The Nop domain of the Arabidopsis thaliana U4/U6 small nuclear ribonucleoprotein Prp31 homolog poses a problem of mixed chemistry. Its largely helical site places acidic, basic and nonpolar side chains close together, and a binder must accommodate all three. All structures and effects on binding reported here come from computation, not experiment.

Target sequence: IAPNLSAIVGSAVAAKLMGTAGGLSALAKMPACNVQVLGHKRKNLAGFSSATSQSRVGYLEQTEIYQSTPPGLQARAGRLVAAKSTLAARVDATRGDPLGISGKAFREEIRKKIEKWQE

Starting antibody Fv: VH: QVQLQQSGPRLVRPSQTLSLTCAISGDSISKSFTWWSWIRQSPSRGLEWLGRTVIMKKPTNDYAVSVKSRITVNPDTSRNQFTLQLNSVTPEDTALYYCARKRRYEGSGPGAFDYWGQGTLVTVSS VL: QSALTQPASVSGSPGQSITISCTGTSSDIGRYDLVSWYQQHPDKAPKVLLYEVNKLASGVSSRFSGSKSGNTASLTISGLQAEDQADYHCSSRAGNNRIVFGGGTKLTVL

The predicted pose of the binder on its target:
């Protein structure tokens, strides 16, 4: 399920994104900035946080792309991954590209951008 | 088929530099999103990740806190290999040293260390 | 000494199920869903069994399964066999692109 999204973030992160968003269709309707924060700990008013949510990173930060990106570029990479994941989710939600070719192309675009930022 | 072949001295004197090489066949050190790591094992500490290099255009290195003041991992793209240098060694650095690859499994998320070198037992003593 | 705590040894009889625990902190196991498990026979390099908490590596028996709750990950081996006698290691992503390992668990099959 979700072959284009999975090509970017992997099947485990794809499942977490869809589960938290309320399904693939709901995820496909989210702006990229909202997708980027899925799984993040939220700081409550007055600084309170729950013990279970305090130590979790966003789901996109768990991807191999993010983990392999130099630390100084990770914020930019996270935004780019969120944008391409949103596009991939929209393709998957319309059952477009069941072989995941668009998703693989988005992943390649991400790689090329990160490499360019290192110049 | 991917193979990691280690080489380097097995005896190093205290205060000297431990230096090991991991040669890669069946894969490229420059493959994007691939971590090339050094991991050591001793009876008292078990497995201990020391550091890694990853190349996307330029190498990026990350090291364990316990050794970061003494360690360098150097990729050599022309020879398709990477090295470990650990400075100012003590007998506590005696261990079985491995190099290992970490890469994403086919379309899945972050992978695990799927290929390991054969291991090199390095003894630090006078 | 190791960042993740595993029992030093566990034992079981053929056909039983056993579970090996791996306890970390809110900065590693509790923060990321990036736990891996490795099997190591004597004089051999570790071999990956599981990644991302519960995903089987290619060619690994479904008798191996994984889970986590809070800061503790678990490896379960069902239908224990003599060849399962080995050392087992857990690992987790930690902050700043680091990896931490457990101290290892020796499994004896009686």

Heavy- and light-chain residues carry the prefixes H: and L:, and target residues carry none. Numbering is sequential along each chain.

Step 1 makes H:M56F/H:K58R in CDR-H2, where the methionine rests against S68 and I114 and the lysine hydrogen-bonds to the Q118 backbone. The sequence containing both is predicted to bind more tightly and becomes the running best. H:F56 additionally reaches T69 and P70, while H:R58 adds packing and a further hydrogen bond to Q118. The larger side chains probably cover this patch better, though their contributions cannot be separated.

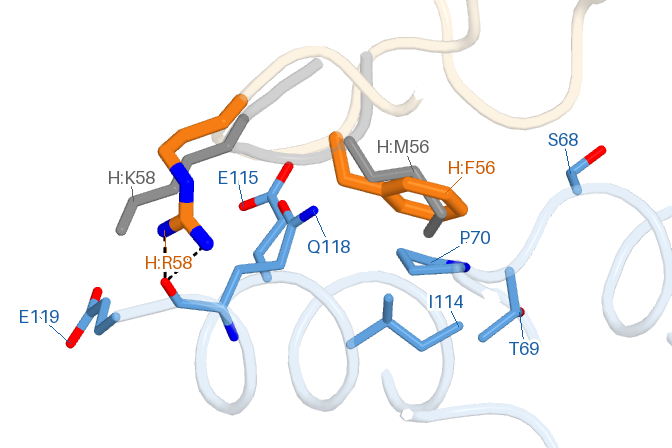
H:M56F/H:K58R beside S68, P70, I114 and Q118, with old side chains gray, new ones orange and target residues blue. Dashes in these pictures mark polar contacts in a single prediction; some don't hold up in repeat predictions, and the text doesn't count them.

Step 2, H:K102Y/L:E52Y, replaces a CDR-H3 lysine salt-bridged to E64 and a CDR-L2 glutamate that grazes A12. The model says the pair strengthens the interface, and both are kept. H:Y102 makes no steady contact, whereas L:Y52 lies against A12 and K16. Its ring may suit the alanine methyl group and the lysine's hydrocarbon stem, but this step isolates neither mutation.

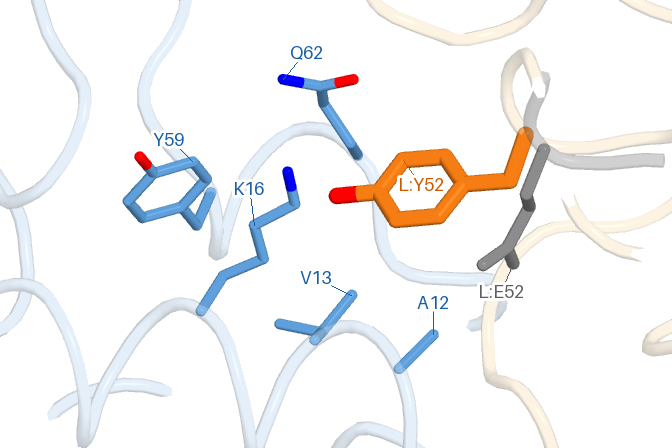
L:E52Y with A12, V13, K16 and Q62.

Step 3, H:P110H/L:Y32K, changes a CDR-H3 proline touching V13 and a CDR-L1 tyrosine touching V57. It likely makes the binder neither tighter nor looser, and the running best stands. In a shifted pose, H:H110 meets G10 and A12 while L:K32 still reaches V57, suggesting an even trade of contacts.

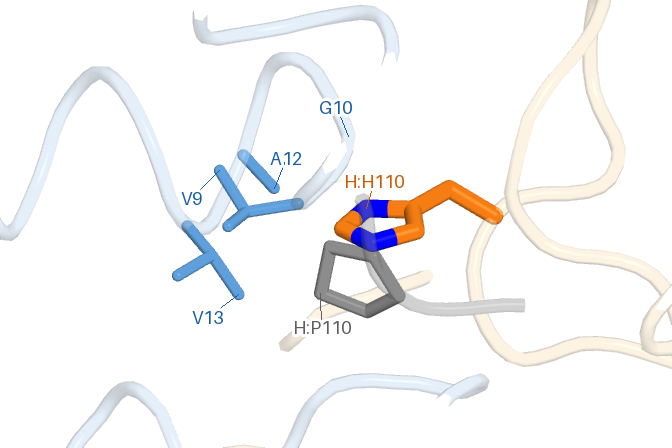
H:P110H with G10, A12 and V13, the old binder overlaid on the new pose.

Step 4 applies H:R103E to a CDR-H3 arginine in marginal contact with E64. The resulting complex is predicted to be slightly tighter, and the mutation is carried forward. H:E103 has no steady partner and L:D33 loses a hydrogen bond to Q62, so the contacts do not explain the gain.

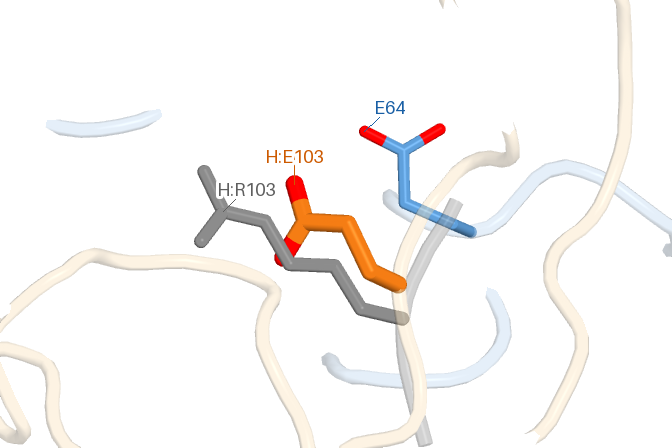
H:R103E with E64.

Step 5 makes the reversion L:Y52E at a tyrosine now contacting A12, V13 and K16. This sequence is predicted to bind far more loosely and is dropped. The glutamate hydrogen-bonds to S11, the pose moves, and H:F33 loses contact with E64 and S68. A short, charged side chain apparently cannot replace the ring's packing, even with the positive K16 nearby.

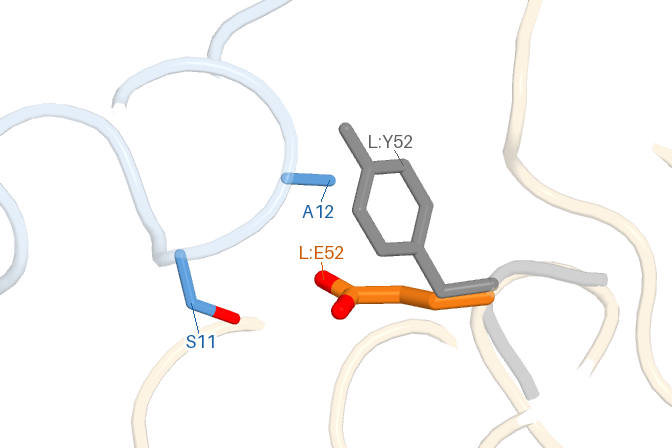
L:Y52E with S11 and A12, the old binder overlaid on the new pose.

Step 6 tests H:W35R/L:Y52E. The CDR-H1 tryptophan touches Q67 and hydrogen-bonds to S68, and the tyrosine covers A12, V13 and K16. According to the model, the pair greatly weakens the interface, and it is not kept. H:R35 only skims Q67 and S68, and L:E52 scarcely reaches A12. Given step 5, losing the tyrosine could account for the decline, leaving the arginine's effect unresolved.

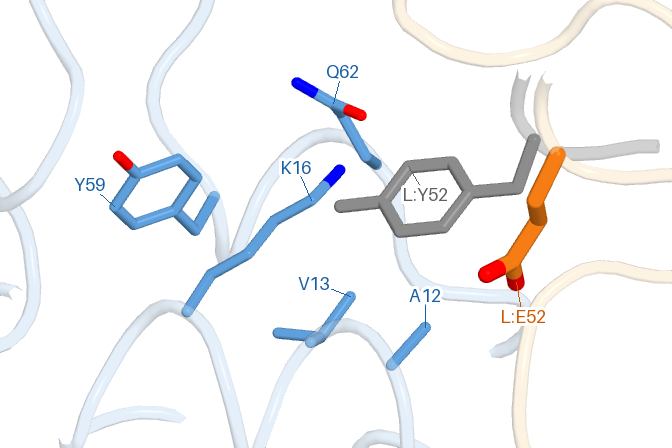
L:Y52E with A12, V13, K16 and Q62.

Step 7 combines H:F56Y/L:G30E/L:R31Y. The phenylalanine contacts S68, T69, P70, I114 and E115; in CDR-L1, the glycine grazes R56 and the arginine hydrogen-bonds to the backbones of S55 and V57. The mutations likely make a far looser binder and are discarded. The model cannot place this variant with confidence, so no particular contact or mutation can be blamed.

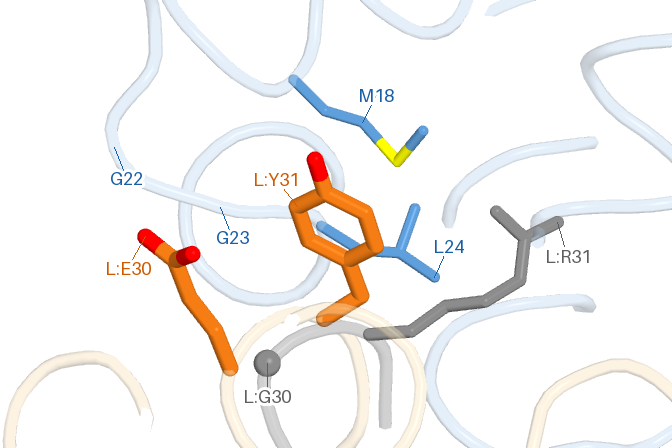
L:G30E/L:R31Y with M18, G22, G23 and L24, the old binder overlaid on the new pose.

Step 8 introduces H:W35R/H:T60S/L:R93N. The tryptophan engages Q67 and S68, the CDR-H2 threonine touches P70 and hydrogen-bonds to Q118, and the CDR-L3 arginine lies against and hydrogen-bonds to Q67. The complex is predicted to be tighter, and all three enter the running best. H:R35 forms a salt bridge with E64, while the smaller H:S60 and L:N93 preserve the P70 contact and Q67 hydrogen bond. Charge pairing plausibly helps, although it is not isolated, and its absence in step 6 suggests that it depends on the rest of the binder.

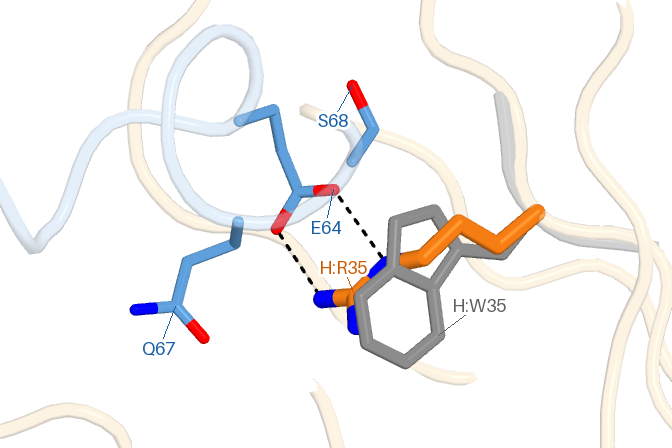
H:W35R with E64, Q67 and S68.

Step 9 makes H:I55Y at a CDR-H2 position without steady target contact. The sequence is predicted to bind with unchanged tightness, so isoleucine stays. The tyrosine finds no partner either, which probably explains why its extra bulk adds nothing.

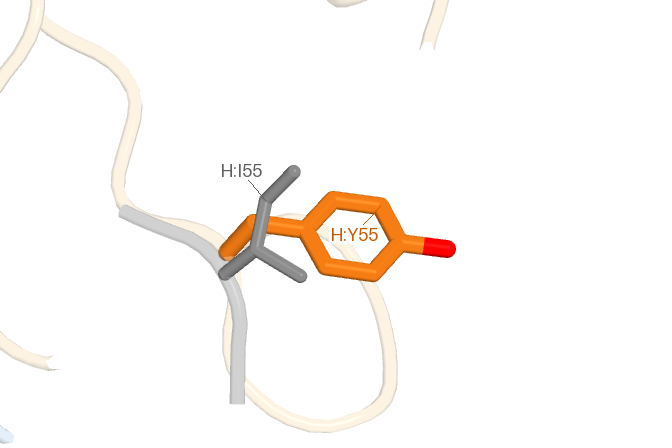
H:I55Y, with no target residue near enough to draw.

Step 10 tests H:S108M/L:Y32Q. The CDR-H3 serine touches I65 and forms backbone-to-backbone hydrogen bonds with I8 and E64, while the tyrosine contacts V57 and Q62. The model says the interface is about as strong as before, and neither mutation is adopted. These contacts all persist, and H:M108 also reaches R107. Bonding through the backbone may make H:108 tolerant of a different side chain.

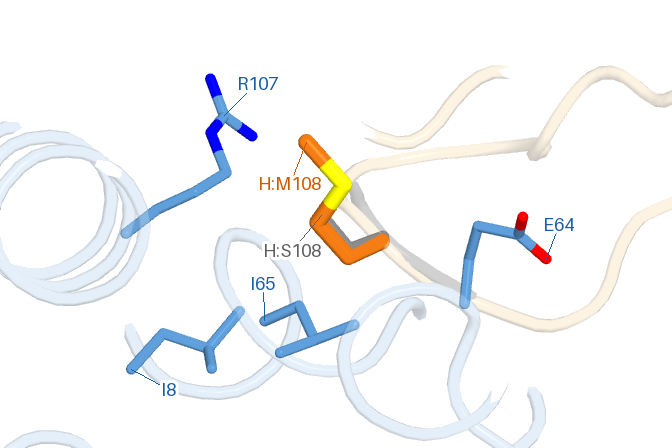
H:S108M with I8, E64, I65 and R107.

Step 11, H:Y102R/L:N93T, replaces a tyrosine that now rests on E64 and the asparagine bonded to Q67. It likely makes the binder looser, and the running best is retained. H:R102 and L:T93 make only glancing contact with those respective partners. Either loss could be responsible, and placing an arginine near E64 evidently does not guarantee a salt bridge.

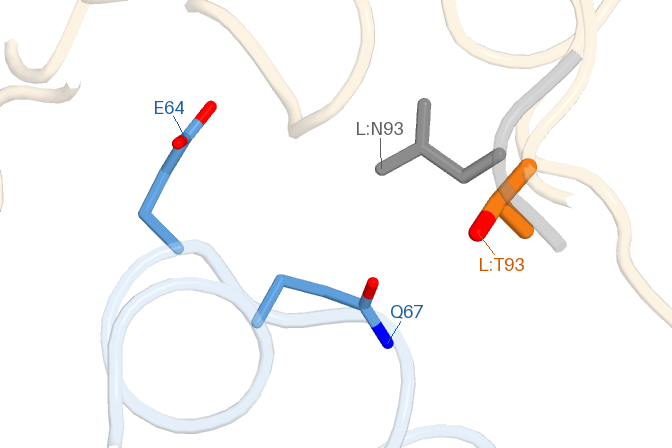
L:N93T with E64 and Q67.

Step 12 applies H:K57Y to a CDR-H2 lysine that lies along E115, Q118 and E119 and forms a salt bridge with E119. The complex is likely no different in tightness, and lysine stays. H:Y57 contacts both glutamates and hydrogen-bonds to E115 through its backbone, perhaps offsetting the lost charge pair.

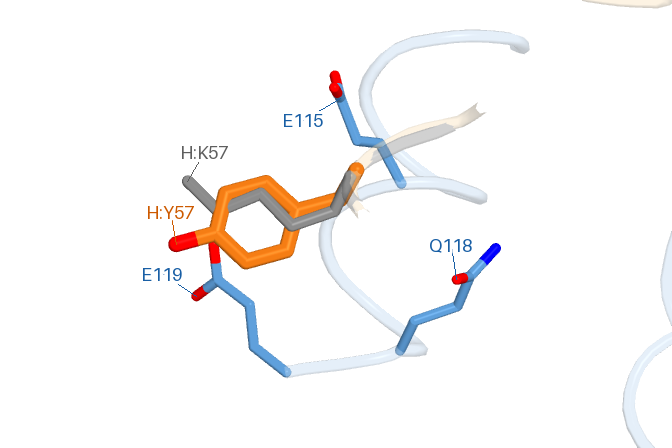
H:K57Y with E115, Q118 and E119.

Step 13 makes L:Y52E in the current background, where the tyrosine contacts A12, K16 and Q62 and hydrogen-bonds to Q62. The sequence is predicted to bind far more loosely, so tyrosine remains. The glutamate merely brushes A12, the binder shifts, and H:F56 leaves T69 and P70. Together with step 5, this suggests that the ring helps position the whole Fv.

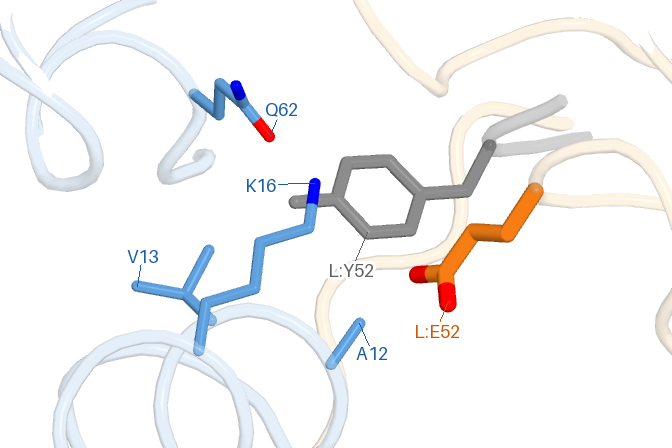
L:Y52E with A12, V13, K16 and Q62.

Step 14 combines H:F33I/H:P110Y/L:N97Y. The CDR-H1 phenylalanine sits against I65 and R111, the proline against V13, and the CDR-L3 asparagine hydrogen-bonds to Q74 and the T69 backbone. The model indicates a much weaker interface, and the set is dropped. No reliable pose emerges, so the contacts cannot show which mutation is responsible.

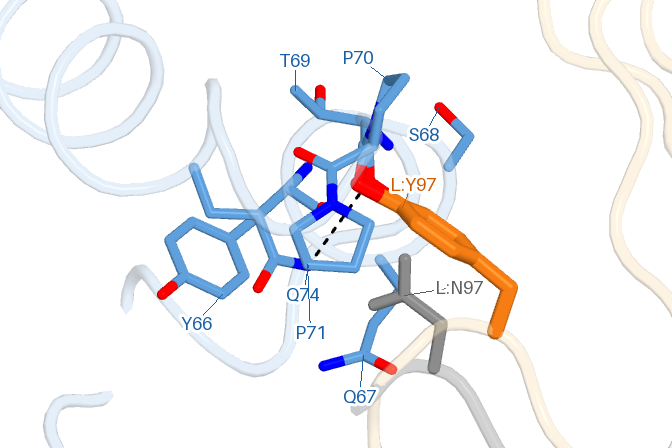
L:N97Y with Q67, T69, P70 and Q74.

Step 15, H:F33L/H:P59I, changes the same phenylalanine on I65 and R111, along with a CDR-H2 proline that grazes Q118. The complex is likely looser than with the running best, and neither mutation is kept. H:L33 retains I65 but loses R111, H:I59 has no steady contact, and H:F56 moves off S68 and T69. Loss of the aromatic ring against R111, or of the proline's restraint on its loop, could explain the result.

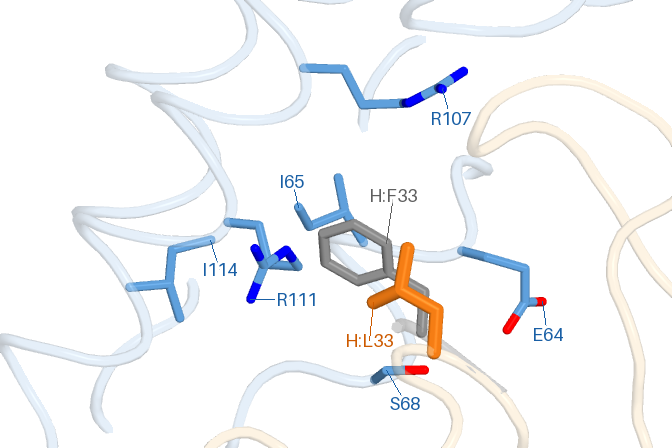
H:F33L with I65, S68, R107 and R111.

The best design overall comes from step 8 and carries H:W35R/H:M56F/H:K58R/H:T60S/H:K102Y/H:R103E and L:E52Y/L:R93N. It is predicted to bind far more tightly than the starting Fv, with a confidently modelled interface.

Final sequence: VH: QVQLQQSGPRLVRPSQTLSLTCAISGDSISKSFTRWSWIRQSPSRGLEWLGRTVIFKRPSNDYAVSVKSRITVNPDTSRNQFTLQLNSVTPEDTALYYCARYERYEGSGPGAFDYWGQGTLVTVSS VL: QSALTQPASVSGSPGQSITISCTGTSSDIGRYDLVSWYQQHPDKAPKVLLYYVNKLASGVSSRFSGSKSGNTASLTISGLQAEDQADYHCSSNAGNNRIVFGGGTKLTVL

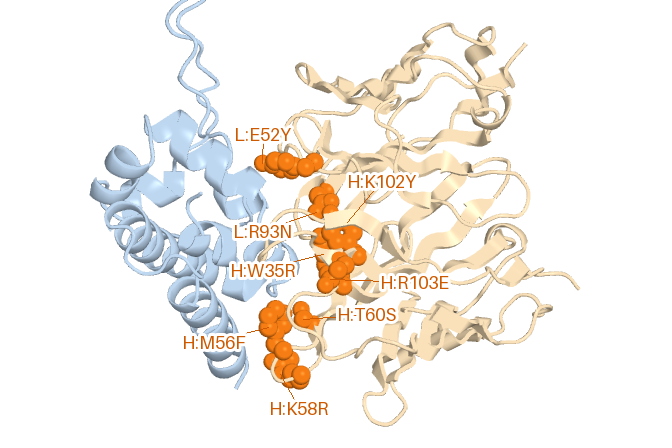
The final complex, with the target pale blue, the binder pale orange and side chains that differ from the start as orange spheres.

Against this target, the predictions most clearly favor tyrosine at L:52, covering A12 and K16 and hydrogen-bonding to Q62. Evidence from combined mutations also favors phenylalanine at H:56 against S68, T69, P70 and I114, arginines at H:35 for E64 and H:58 for Q118, tyrosine at H:102 against E64, and asparagine at L:93 for Q67. Glutamate at H:103 offers a slight predicted benefit. The favored design retains H:F33 on I65 and R111, the L:D33 salt bridge to K16, and the L:N97 hydrogen bonds to T69 and Q74.

Positions H:55, H:57, H:108 and L:32 accept the substitutions tried without predicted gain. The predictions argue most firmly against glutamate at L:52. They also disfavor the tested combinations that put an aliphatic residue at H:33, pair arginine at H:102 with threonine at L:93, or alter H:56, L:30 and L:31 together.